# Designing an antibody against a molybdopterin synthase sulfur carrier subunit

This site mixes exposed hydrophobic and aromatic side chains with acidic ones, spread over strands and loops. A binder has to cover the nonpolar surface without burying charges that lack a partner. The target is the molybdopterin synthase sulfur carrier subunit from Chlorobiales, and the binder is an antibody Fv, numbered sequentially along each chain. Every structure here, like every gain, loss or tie, is a computational estimate rather than a measurement.

Target sequence: MVKVTVKFFAVGRDITGSDELMLELPEGTTAGEVLIQVKQRYPAFEKVAALLVAVNLDYADTATVLYDGDELAVIPPVSGG

Starting design: VH: EVKLVESGGGLVKPGGSLKLSCAASGFNLLYYRMSWVRQTPEKRLEWVATILVDVSYLYSLDSVKGRFTFFRDNARNTLYLQMSSLRSEDTAMYFCSRGDTGSGMLYWGQGTLVTVSS VL: DVLMTQTPLSLPVGLGDQASISCRSSQSLVDKRGNRRLEWYLQKPGQSPKLLIYKASNRASGVPDRFSGSGSGTDFTLKISRVEAEDLGVYYCFQRLGKSSTFGGGTKLEIK

A model of the two together, with the target as the first chain:
Amino acid sequence: MVKVTVKFFAVGRDITGSDELMLELPEGTTAGEVLIQVKQRYPAFEKVAALLVAVNLDYADTATVLYDGDELAVIPPVSGG
Amino acid sequence: EVKLVESGGGLVKPGGSLKLSCAASGFNLLYYRMSWVRQTPEKRLEWVATILVDVSYLYSLDSVKGRFTFFRDNARNTLYLQMSSLRSEDTAMYFCSRGDTGSGMLYWGQGTLVTVSS
Amino acid sequence: DVLMTQTPLSLPVGLGDQASISCRSSQSLVDKRGNRRLEWYLQKPGQSPKLLIYKASNRASGVPDRFSGSGSGTDFTLKISRVEAEDLGVYYCFQRLGKSSTFGGGTKLEIK
Repeated sequence: MVKVTVKFFAVGRDITGSDELMLELPEGTTAGEVLIQVKQRYPAFEKVAALLVAVNLDYADTATVLYDGDELAVIPPVSGG
Repeated sequence: EVKLVESGGGLVKPGGSLKLSCAASGFNLLYYRMSWVRQTPEKRLEWVATILVDVSYLYSLDSVKGRFTFFRDNARNTLYLQMSSLRSEDTAMYFCSRGDTGSGMLYWGQGTLVTVSS
Repeated sequence: DVLMTQTPLSLPVGLGDQASISCRSSQSLVDKRGNRRLEWYLQKPGQSPKLLIYKASNRASGVPDRFSGSGSGTDFTLKISRVEAEDLGVYYCFQRLGKSSTFGGGTKLEIK
């Protein structure tokens, strides 16, 4: 099991009611699989346009494997601003 | 063409404040990893901060935490560095840079000089 | 904090010669994904730094193939196979392993 901190921003913070969520995940879990879990837990994310992810301040694709202690940022689209 | 222009440097006394700008053109800073790097008079390079600008998610040098804050103006496509409680050790040329996904700091501005002196 | 040590501090070279610059870190720069979190930058006189190499061995776009990076763990090397006048300046290694990042002290490449 690996521990990953999922960080929420903007509308994602409003949807979840939190800045972050700690998850324990099987080894080999990807960022895309975590996004699926997040959307299942918080269905309001389905109304948000495409989400981006970053791992430890690097933008990443959904195939990126997560490791213990990683920070996964869930980045909603930003309207102007 | 990707371009970064820093401004706002100057001479300040110890304990003073200064606000630096990093104006971006040719790309939207909200989608890139941005960094501040400074170069001392001795030509040493020192990383200051790396920021995902769209969400104010950042790592920064410990010695500047609580003294430097970072924020953006989306309408002007500009990243700001607000410096306070300045020390002589903060004297440097301040650069901003853009990192692409999976890469290092690929684009740099020309720098803006900050001098902290009595 | 990760300490980065470059050698030599100054490297006099003839045009057309091979040059080799060493960078050593106080801890391994290999992350949990196997990426070597080491970059090389060149600062030419009067200019901003320019990225040469990322992930220890990948050349940035537009960087000539006479530049090569190698190494793993704590020991890294930048080689220039045939030095040209445009290569003169100060070379810096840079680690980006964790939540803080560190430059090496620099190596000045100059004419013999």

Initially, heavy-chain CDR-H2 lies over target Phe9 and Leu57, while arginines from both chains pair with target Asp58. Each design is built on and compared with the reference, the best design so far.

## CDR-L1 and the heavy-chain loops

Design 1 combines heavy-chain Tyr31Gly with light-chain Lys32Gly + Arg33Gly + Leu97His. Tyr31 only grazes the target and Leu97 has no lasting contact. Lys32 and Arg33 lie against target Tyr67 and hydrogen-bond to nearby backbone, and Arg33 pairs with target Asp70. The design is predicted to bind more tightly and becomes the reference. The glycines merely brush the target, His97 stays free, and heavy-chain Leu30 loses its backbone hydrogen bond to target Tyr59. The contacts do not explain the gain.

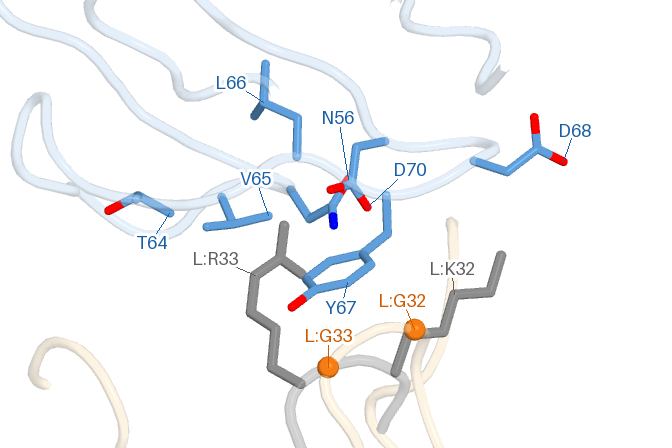
Light-chain Lys32Gly + Arg33Gly near target Tyr67, Asp68 and Asp70, with old side chains gray, new ones orange and target residues blue. Throughout, dashed lines are the polar contacts of just the one model drawn; a bond that most other predictions lack is treated as absent in the text.

Design 2 makes heavy-chain Tyr59Leu and light-chain Gly32His. The tyrosine touches target Leu57 and hydrogen-bonds to target Glu71; the glycine skims target Tyr67. Binding is predicted to be weaker. His32 reaches target Tyr67 and Asp68, but Leu59 keeps only Leu57, which heavy-chain Thr50 no longer touches. The extra light-chain contact may not make up for these losses.

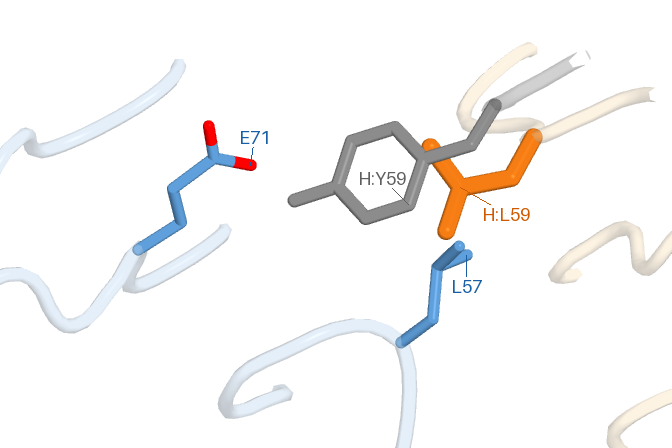
Heavy-chain Tyr59Leu beside target Leu57 and Glu71.

In design 3, heavy-chain Arg33Leu replaces a salt-bridge partner of target Asp58, and light-chain Gly33Ala adds a methyl near target Tyr67. It is predicted to bind far more weakly. Leu33 meets target Leu57, Asp58 and Tyr59, and Ala33 rests on Tyr67. Covering a carboxylate with hydrocarbon while removing a counter-charge is the likely cost.

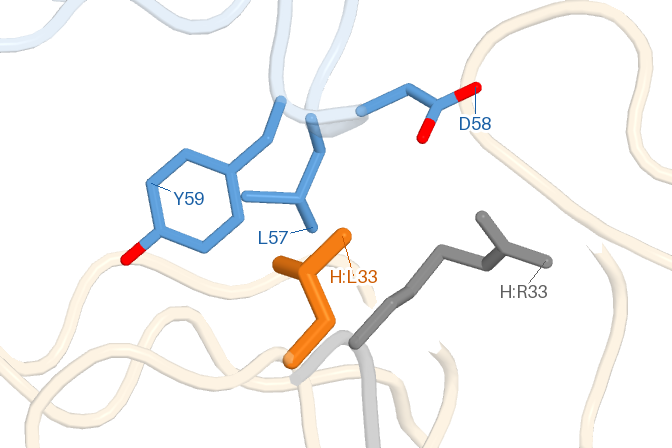
Heavy-chain Arg33Leu with target Leu57, Asp58 and Tyr59.

## The target's strand face and acidic residues

Design 4 pairs heavy-chain Tyr57Lys with light-chain Gly33Leu, again beside target Tyr67. The Tyr57 ring spans target Lys7, Phe9, Leu57 and Ala73. Predicted binding is much weaker, and no reliable complex emerges. Lysine plausibly suits this patch poorly, offering no flat surface and bringing positive charge toward target Lys7.

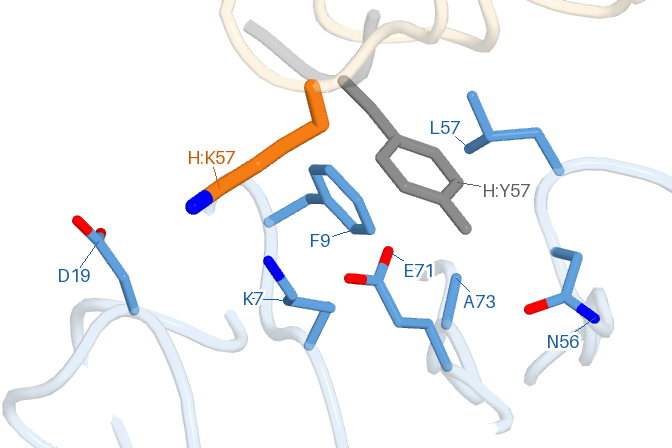
Heavy-chain Tyr57Lys among target Lys7, Phe9, Leu57 and Ala73.

Design 5 joins heavy-chain Tyr59Met to light-chain Gly32Leu + Gly33Tyr + Arg96Lys. Tyr59 contacts target Leu57 and Glu71, the glycines border target Tyr67, and Arg96 pairs with target Asp58. The design is expected to bind far more weakly, and its placement is uncertain. Altered polar contacts or added loop bulk could be responsible.

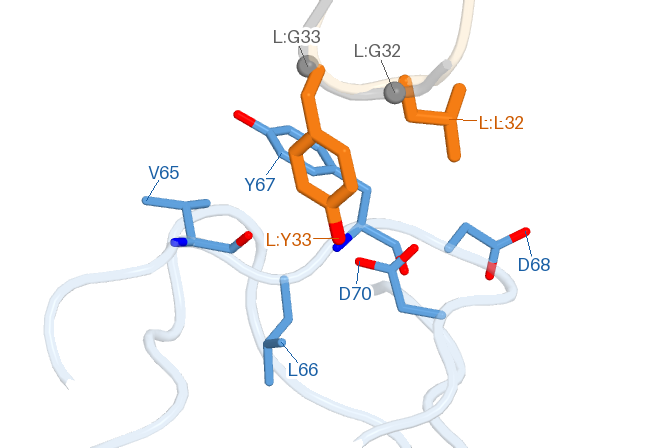
Light-chain Gly32Leu + Gly33Tyr, laid onto the reference pose near target Tyr67, Asp68 and Asp70.

Design 6 carries light-chain Gly32Phe + Lys99Glu, changing a slight contact with target Tyr67 and a salt bridge to target Glu71. Much weaker binding is predicted, without a dependable pose. The charge reversal could set one acid against another, though the phenylalanine may contribute.

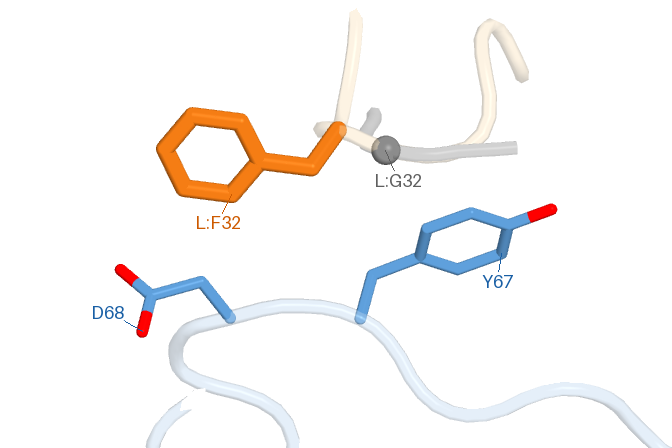
Light-chain Gly32Phe near target Tyr67 and Asp68.

Design 7 makes heavy-chain Leu30Phe + Tyr57Asn, at the contact with target Val78 and the patch around target Phe9. It is predicted to bind more weakly, in a shifted pose. Phe30 retains Val78, while Asn57 keeps target Phe9 and Leu57 but loses Lys7 and Ala73. New contacts, including a salt bridge from heavy-chain Asp54 to target Arg13, apparently do not replace the ring's coverage.

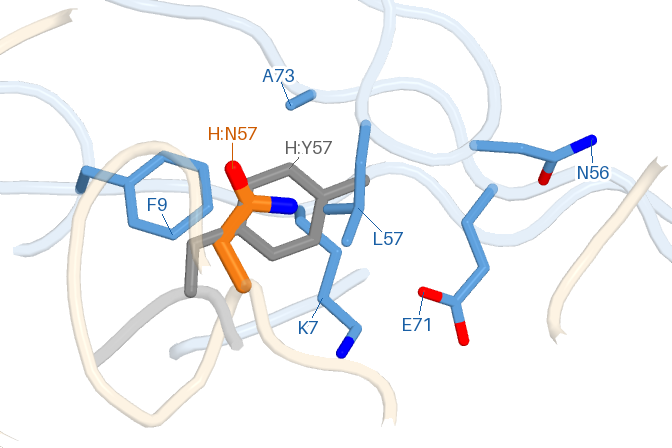
Heavy-chain Tyr57Asn with target Lys7, Phe9, Leu57 and Ala73.

Design 8 takes heavy-chain Tyr57Asn off the same patch and couples it with light-chain Arg96Lys at target Asp58. Here the prediction is far weaker binding, with no trustworthy arrangement. Lysine keeps the charge but lacks arginine's planar hydrogen-bonding group, which may compound the loss of the ring.

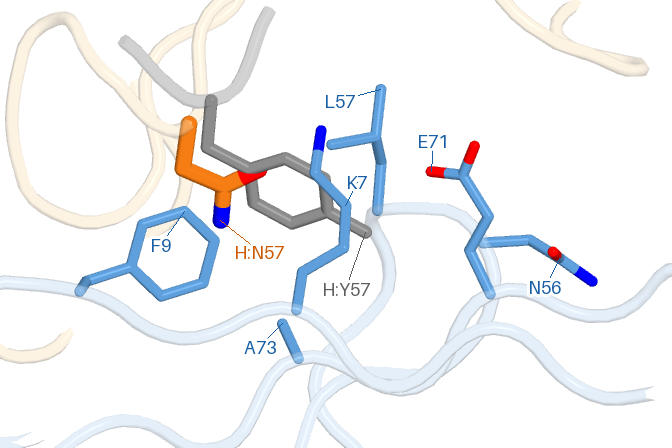
Heavy-chain Tyr57Asn near target Phe9, Leu57 and Glu71.

## The Asp58 loop and its surroundings

Design 9 combines heavy-chain Tyr57Ile + Gly102Asn with light-chain Gly32Val + Gly33Trp. Tyr57 covers the target's Phe9 patch, Gly102 grazes target Asp58, and the light-chain glycines skim target Tyr67. It is predicted to bind much more weakly and cannot be placed with confidence. Isoleucine may be a poor substitute for a flat ring, and replacing glycines may constrain the loops.

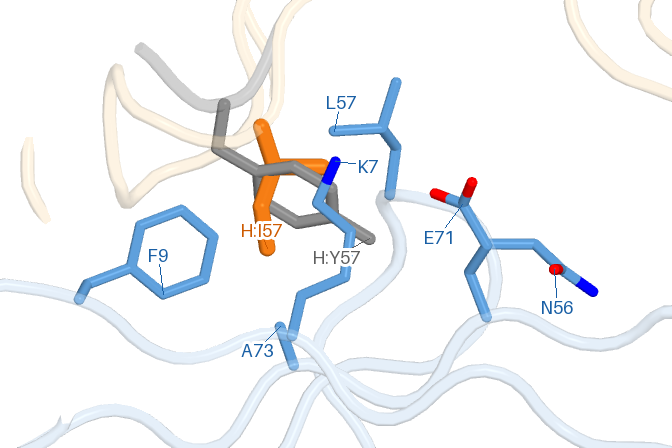
Heavy-chain Tyr57Ile, laid onto the reference pose near target Lys7, Phe9 and Leu57.

Design 10 makes heavy-chain Arg33Phe + Gly102Asn and light-chain Gly32Leu + Gly33Trp. It alters the heavy-chain salt bridge and slight glycine contact at target Asp58, along with the glycines by target Tyr67. Computed binding is far weaker, and the pose is unresolved. Losing the arginine's charge is one plausible cause among several.

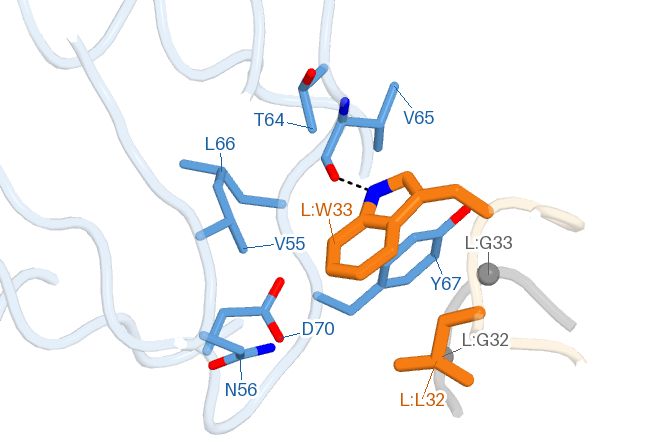
Light-chain Gly32Leu + Gly33Trp near target Val65, Tyr67 and Asp70.

Design 11 carries heavy-chain Leu52Ile + Val53Ala + Tyr59Val and light-chain Arg37Ile. Leu52 rests on target Leu57 and Tyr59, Val53 brushes target Tyr59 and Ile75, heavy-chain Tyr59 bonds to target Glu71, and Arg37 pairs with target Asp58. Predicted binding is about unchanged, so the reference stands. Ile52 keeps the packing, but the Glu71 bond and Arg37 salt bridge disappear. New backbone hydrogen bonds may compensate: heavy-chain Leu30 and Ala53 reach target Tyr59, and heavy-chain Gly102 reaches Asp58.

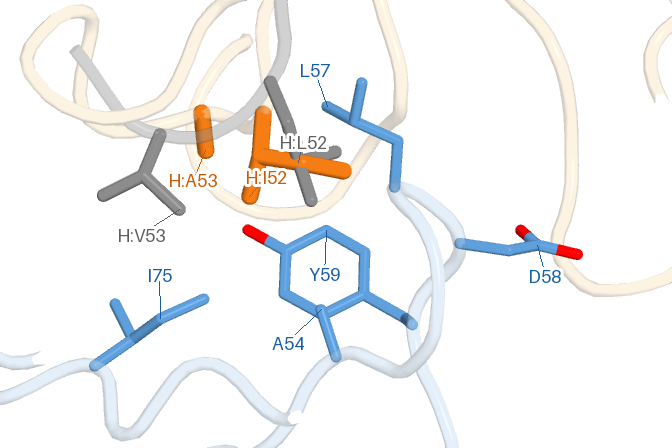
Heavy-chain Leu52Ile + Val53Ala beside target Leu57, Tyr59 and Ile75.

In design 12, heavy-chain Arg33Pro + Tyr57Phe changes the partner of target Asp58 and removes the hydroxyl from the ring on target Phe9. It is predicted to bind far more weakly, with no convincing pose. Proline removes a charge and restricts the backbone, so this says little about phenylalanine alone.

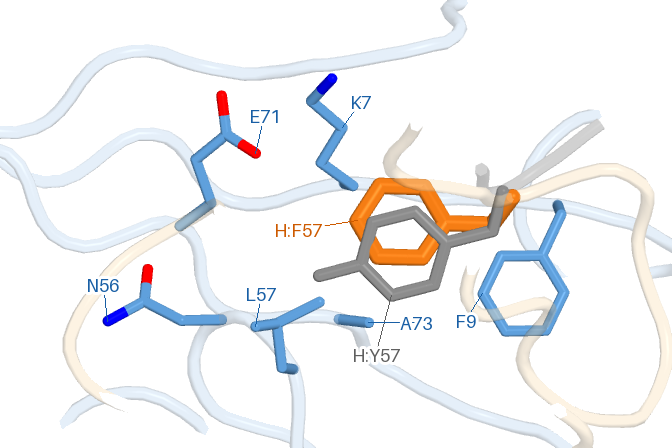
Heavy-chain Tyr57Phe with target Lys7, Phe9, Leu57 and Glu71.

## CDR-H2 and the third loops

Design 13 makes heavy-chain Ser56Leu + Leu58Met, on either side of Tyr57. Ser56 grazes target Phe9, and Leu58 has no stable contact. The design is predicted to bind far more tightly and becomes the reference. Leu56 stays off the target, and Met58 only brushes target Leu57. Elsewhere, heavy-chain Asp54 meets target Ile75 and the heavy-chain Gly102 backbone bonds to target Asp58, which light-chain Arg37 releases. The benefit is probably indirect, perhaps through how CDR-H2 sits.

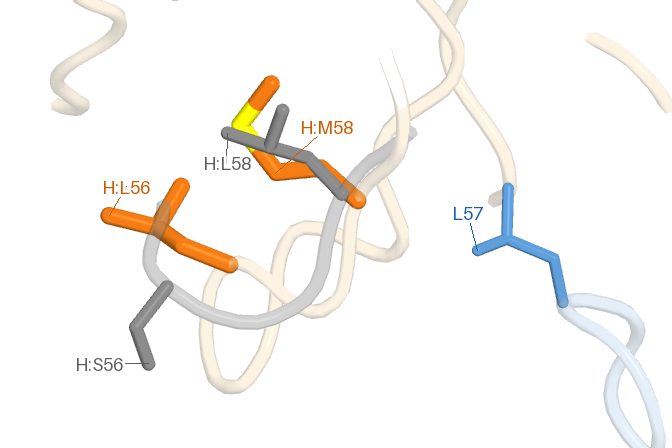
Heavy-chain Ser56Leu + Leu58Met near target Leu57, with the old binder laid onto the new pose.

Design 14 introduces heavy-chain Ser103Thr and light-chain Gly98Thr, where neither old residue holds a contact. Tighter binding is predicted, and this becomes the reference. Thr103 remains free, Thr98 settles against target Asn56, and heavy-chain Tyr59 gains a hydrogen bond to target Lys7. A small polar side chain may fill space beside Asn56, though neither mutation is tested alone.

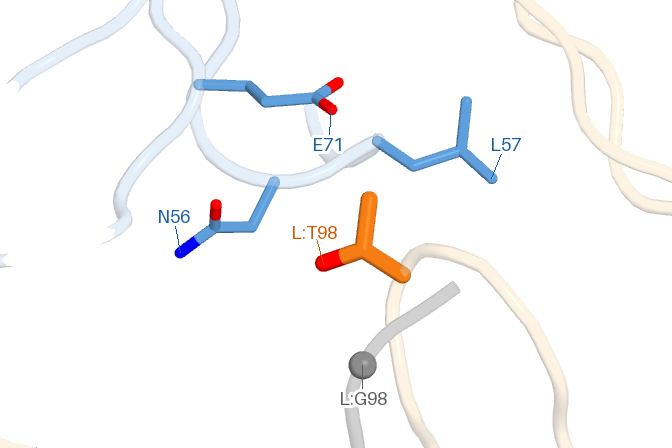
Light-chain Gly98Thr near target Asn56, Leu57 and Glu71.

Design 15 pairs heavy-chain Leu52Asp with light-chain Gly33Tyr. The leucine lies against target Leu57, Asp58 and Tyr59, and the glycine skims target Tyr67. It is expected to bind much more weakly, and no reliable pose is found. Aspartate would likely sacrifice hydrophobic contact and repel Asp58, although the tyrosine may also cost something.

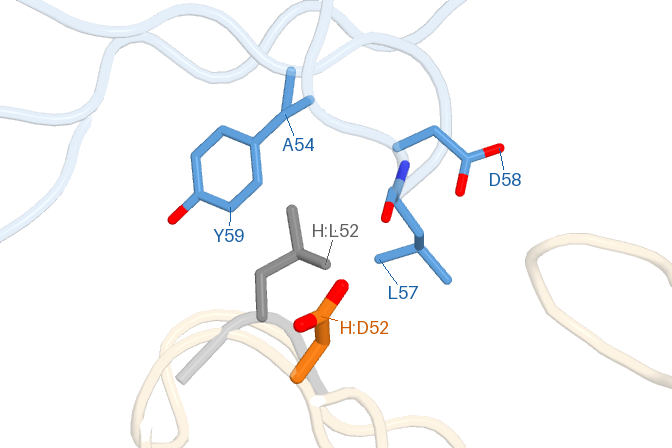
Heavy-chain Leu52Asp beside target Leu57, Asp58 and Tyr59.

Design 16 makes heavy-chain Gly31Asn + Thr101Ser. Both old residues lightly touch target Tyr59, and Thr101 also grazes target Asp58. Binding is predicted to be weaker. Asn31 adds little, and Ser101 bonds to the backbone of target Tyr59. However, heavy-chain Leu52 leaves Asp58, and heavy-chain Tyr57 loses target Ala54 and its bond to the target Leu57 backbone. Those losses may outweigh the new bond.

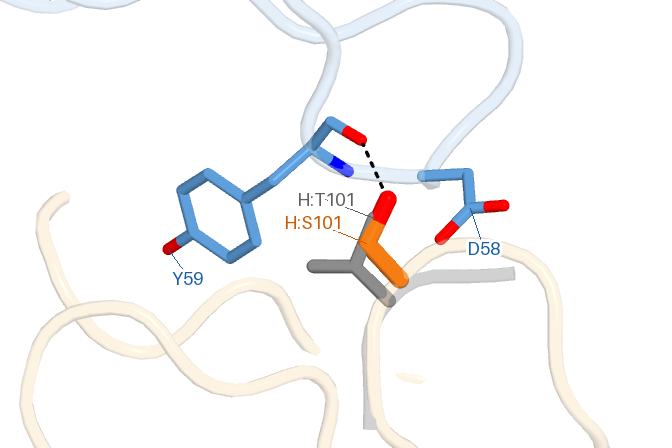
Heavy-chain Thr101Ser beside target Asp58 and Tyr59.

## What this target wants

Design 14 is the best overall, carrying the mutations of designs 1, 13 and 14. It is predicted to bind far more tightly than the start, with a confidently modelled interface.

Final design: VH: EVKLVESGGGLVKPGGSLKLSCAASGFNLLGYRMSWVRQTPEKRLEWVATILVDVLYMYSLDSVKGRFTFFRDNARNTLYLQMSSLRSEDTAMYFCSRGDTGTGMLYWGQGTLVTVSS VL: DVLMTQTPLSLPVGLGDQASISCRSSQSLVDGGGNRRLEWYLQKPGQSPKLLIYKASNRASGVPDRFSGSGSGTDFTLKISRVEAEDLGVYYCFQRHTKSSTFGGGTKLEIK

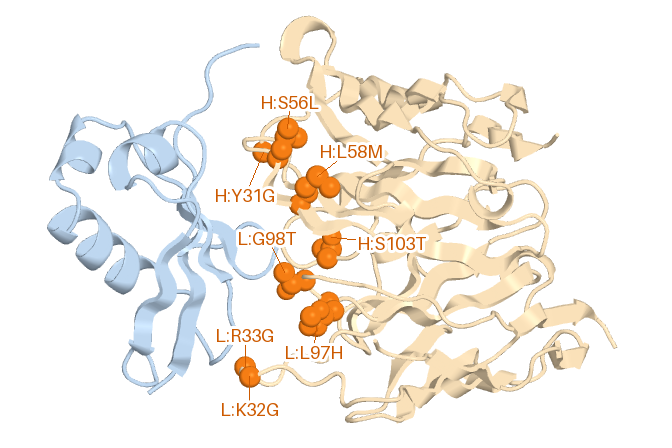
The final complex, with the target pale blue, the binder pale orange and side chains that differ from the start as orange spheres.

The predictions favor an interface carried by the heavy chain. Keep its Tyr57 over target Lys7, Phe9, Ala54, Leu57 and Ala73, with hydrogen bonds to Glu71 and the Leu57 backbone. Keep heavy-chain Arg33 as the counter-charge to target Asp58, supported by the Gly102 backbone. Every design replacing Tyr57 or Arg33 fares worse, though always alongside other mutations.

Heavy-chain position 52 suits leucine or isoleucine against target Leu57 and Tyr59. Heavy-chain Thr50, Asp54 and Val55 extend the coverage across target Leu57, Tyr59, Ile75 and Phe9. Heavy-chain Tyr59 bonds to target Lys7 and Glu71 but seems more negotiable. The predictions also favor the heavy-chain Leu56 and Met58 pair, and light-chain Thr98 together with heavy-chain Thr103.

They argue against placing acids near target Asp58 or Glu71, and against rebuilding the target Tyr67 contact from light-chain positions 32 and 33, where no design replacing the glycines helps. Added contacts alone are a poor guide, since the largest predicted gain comes from residues that hardly meet the target.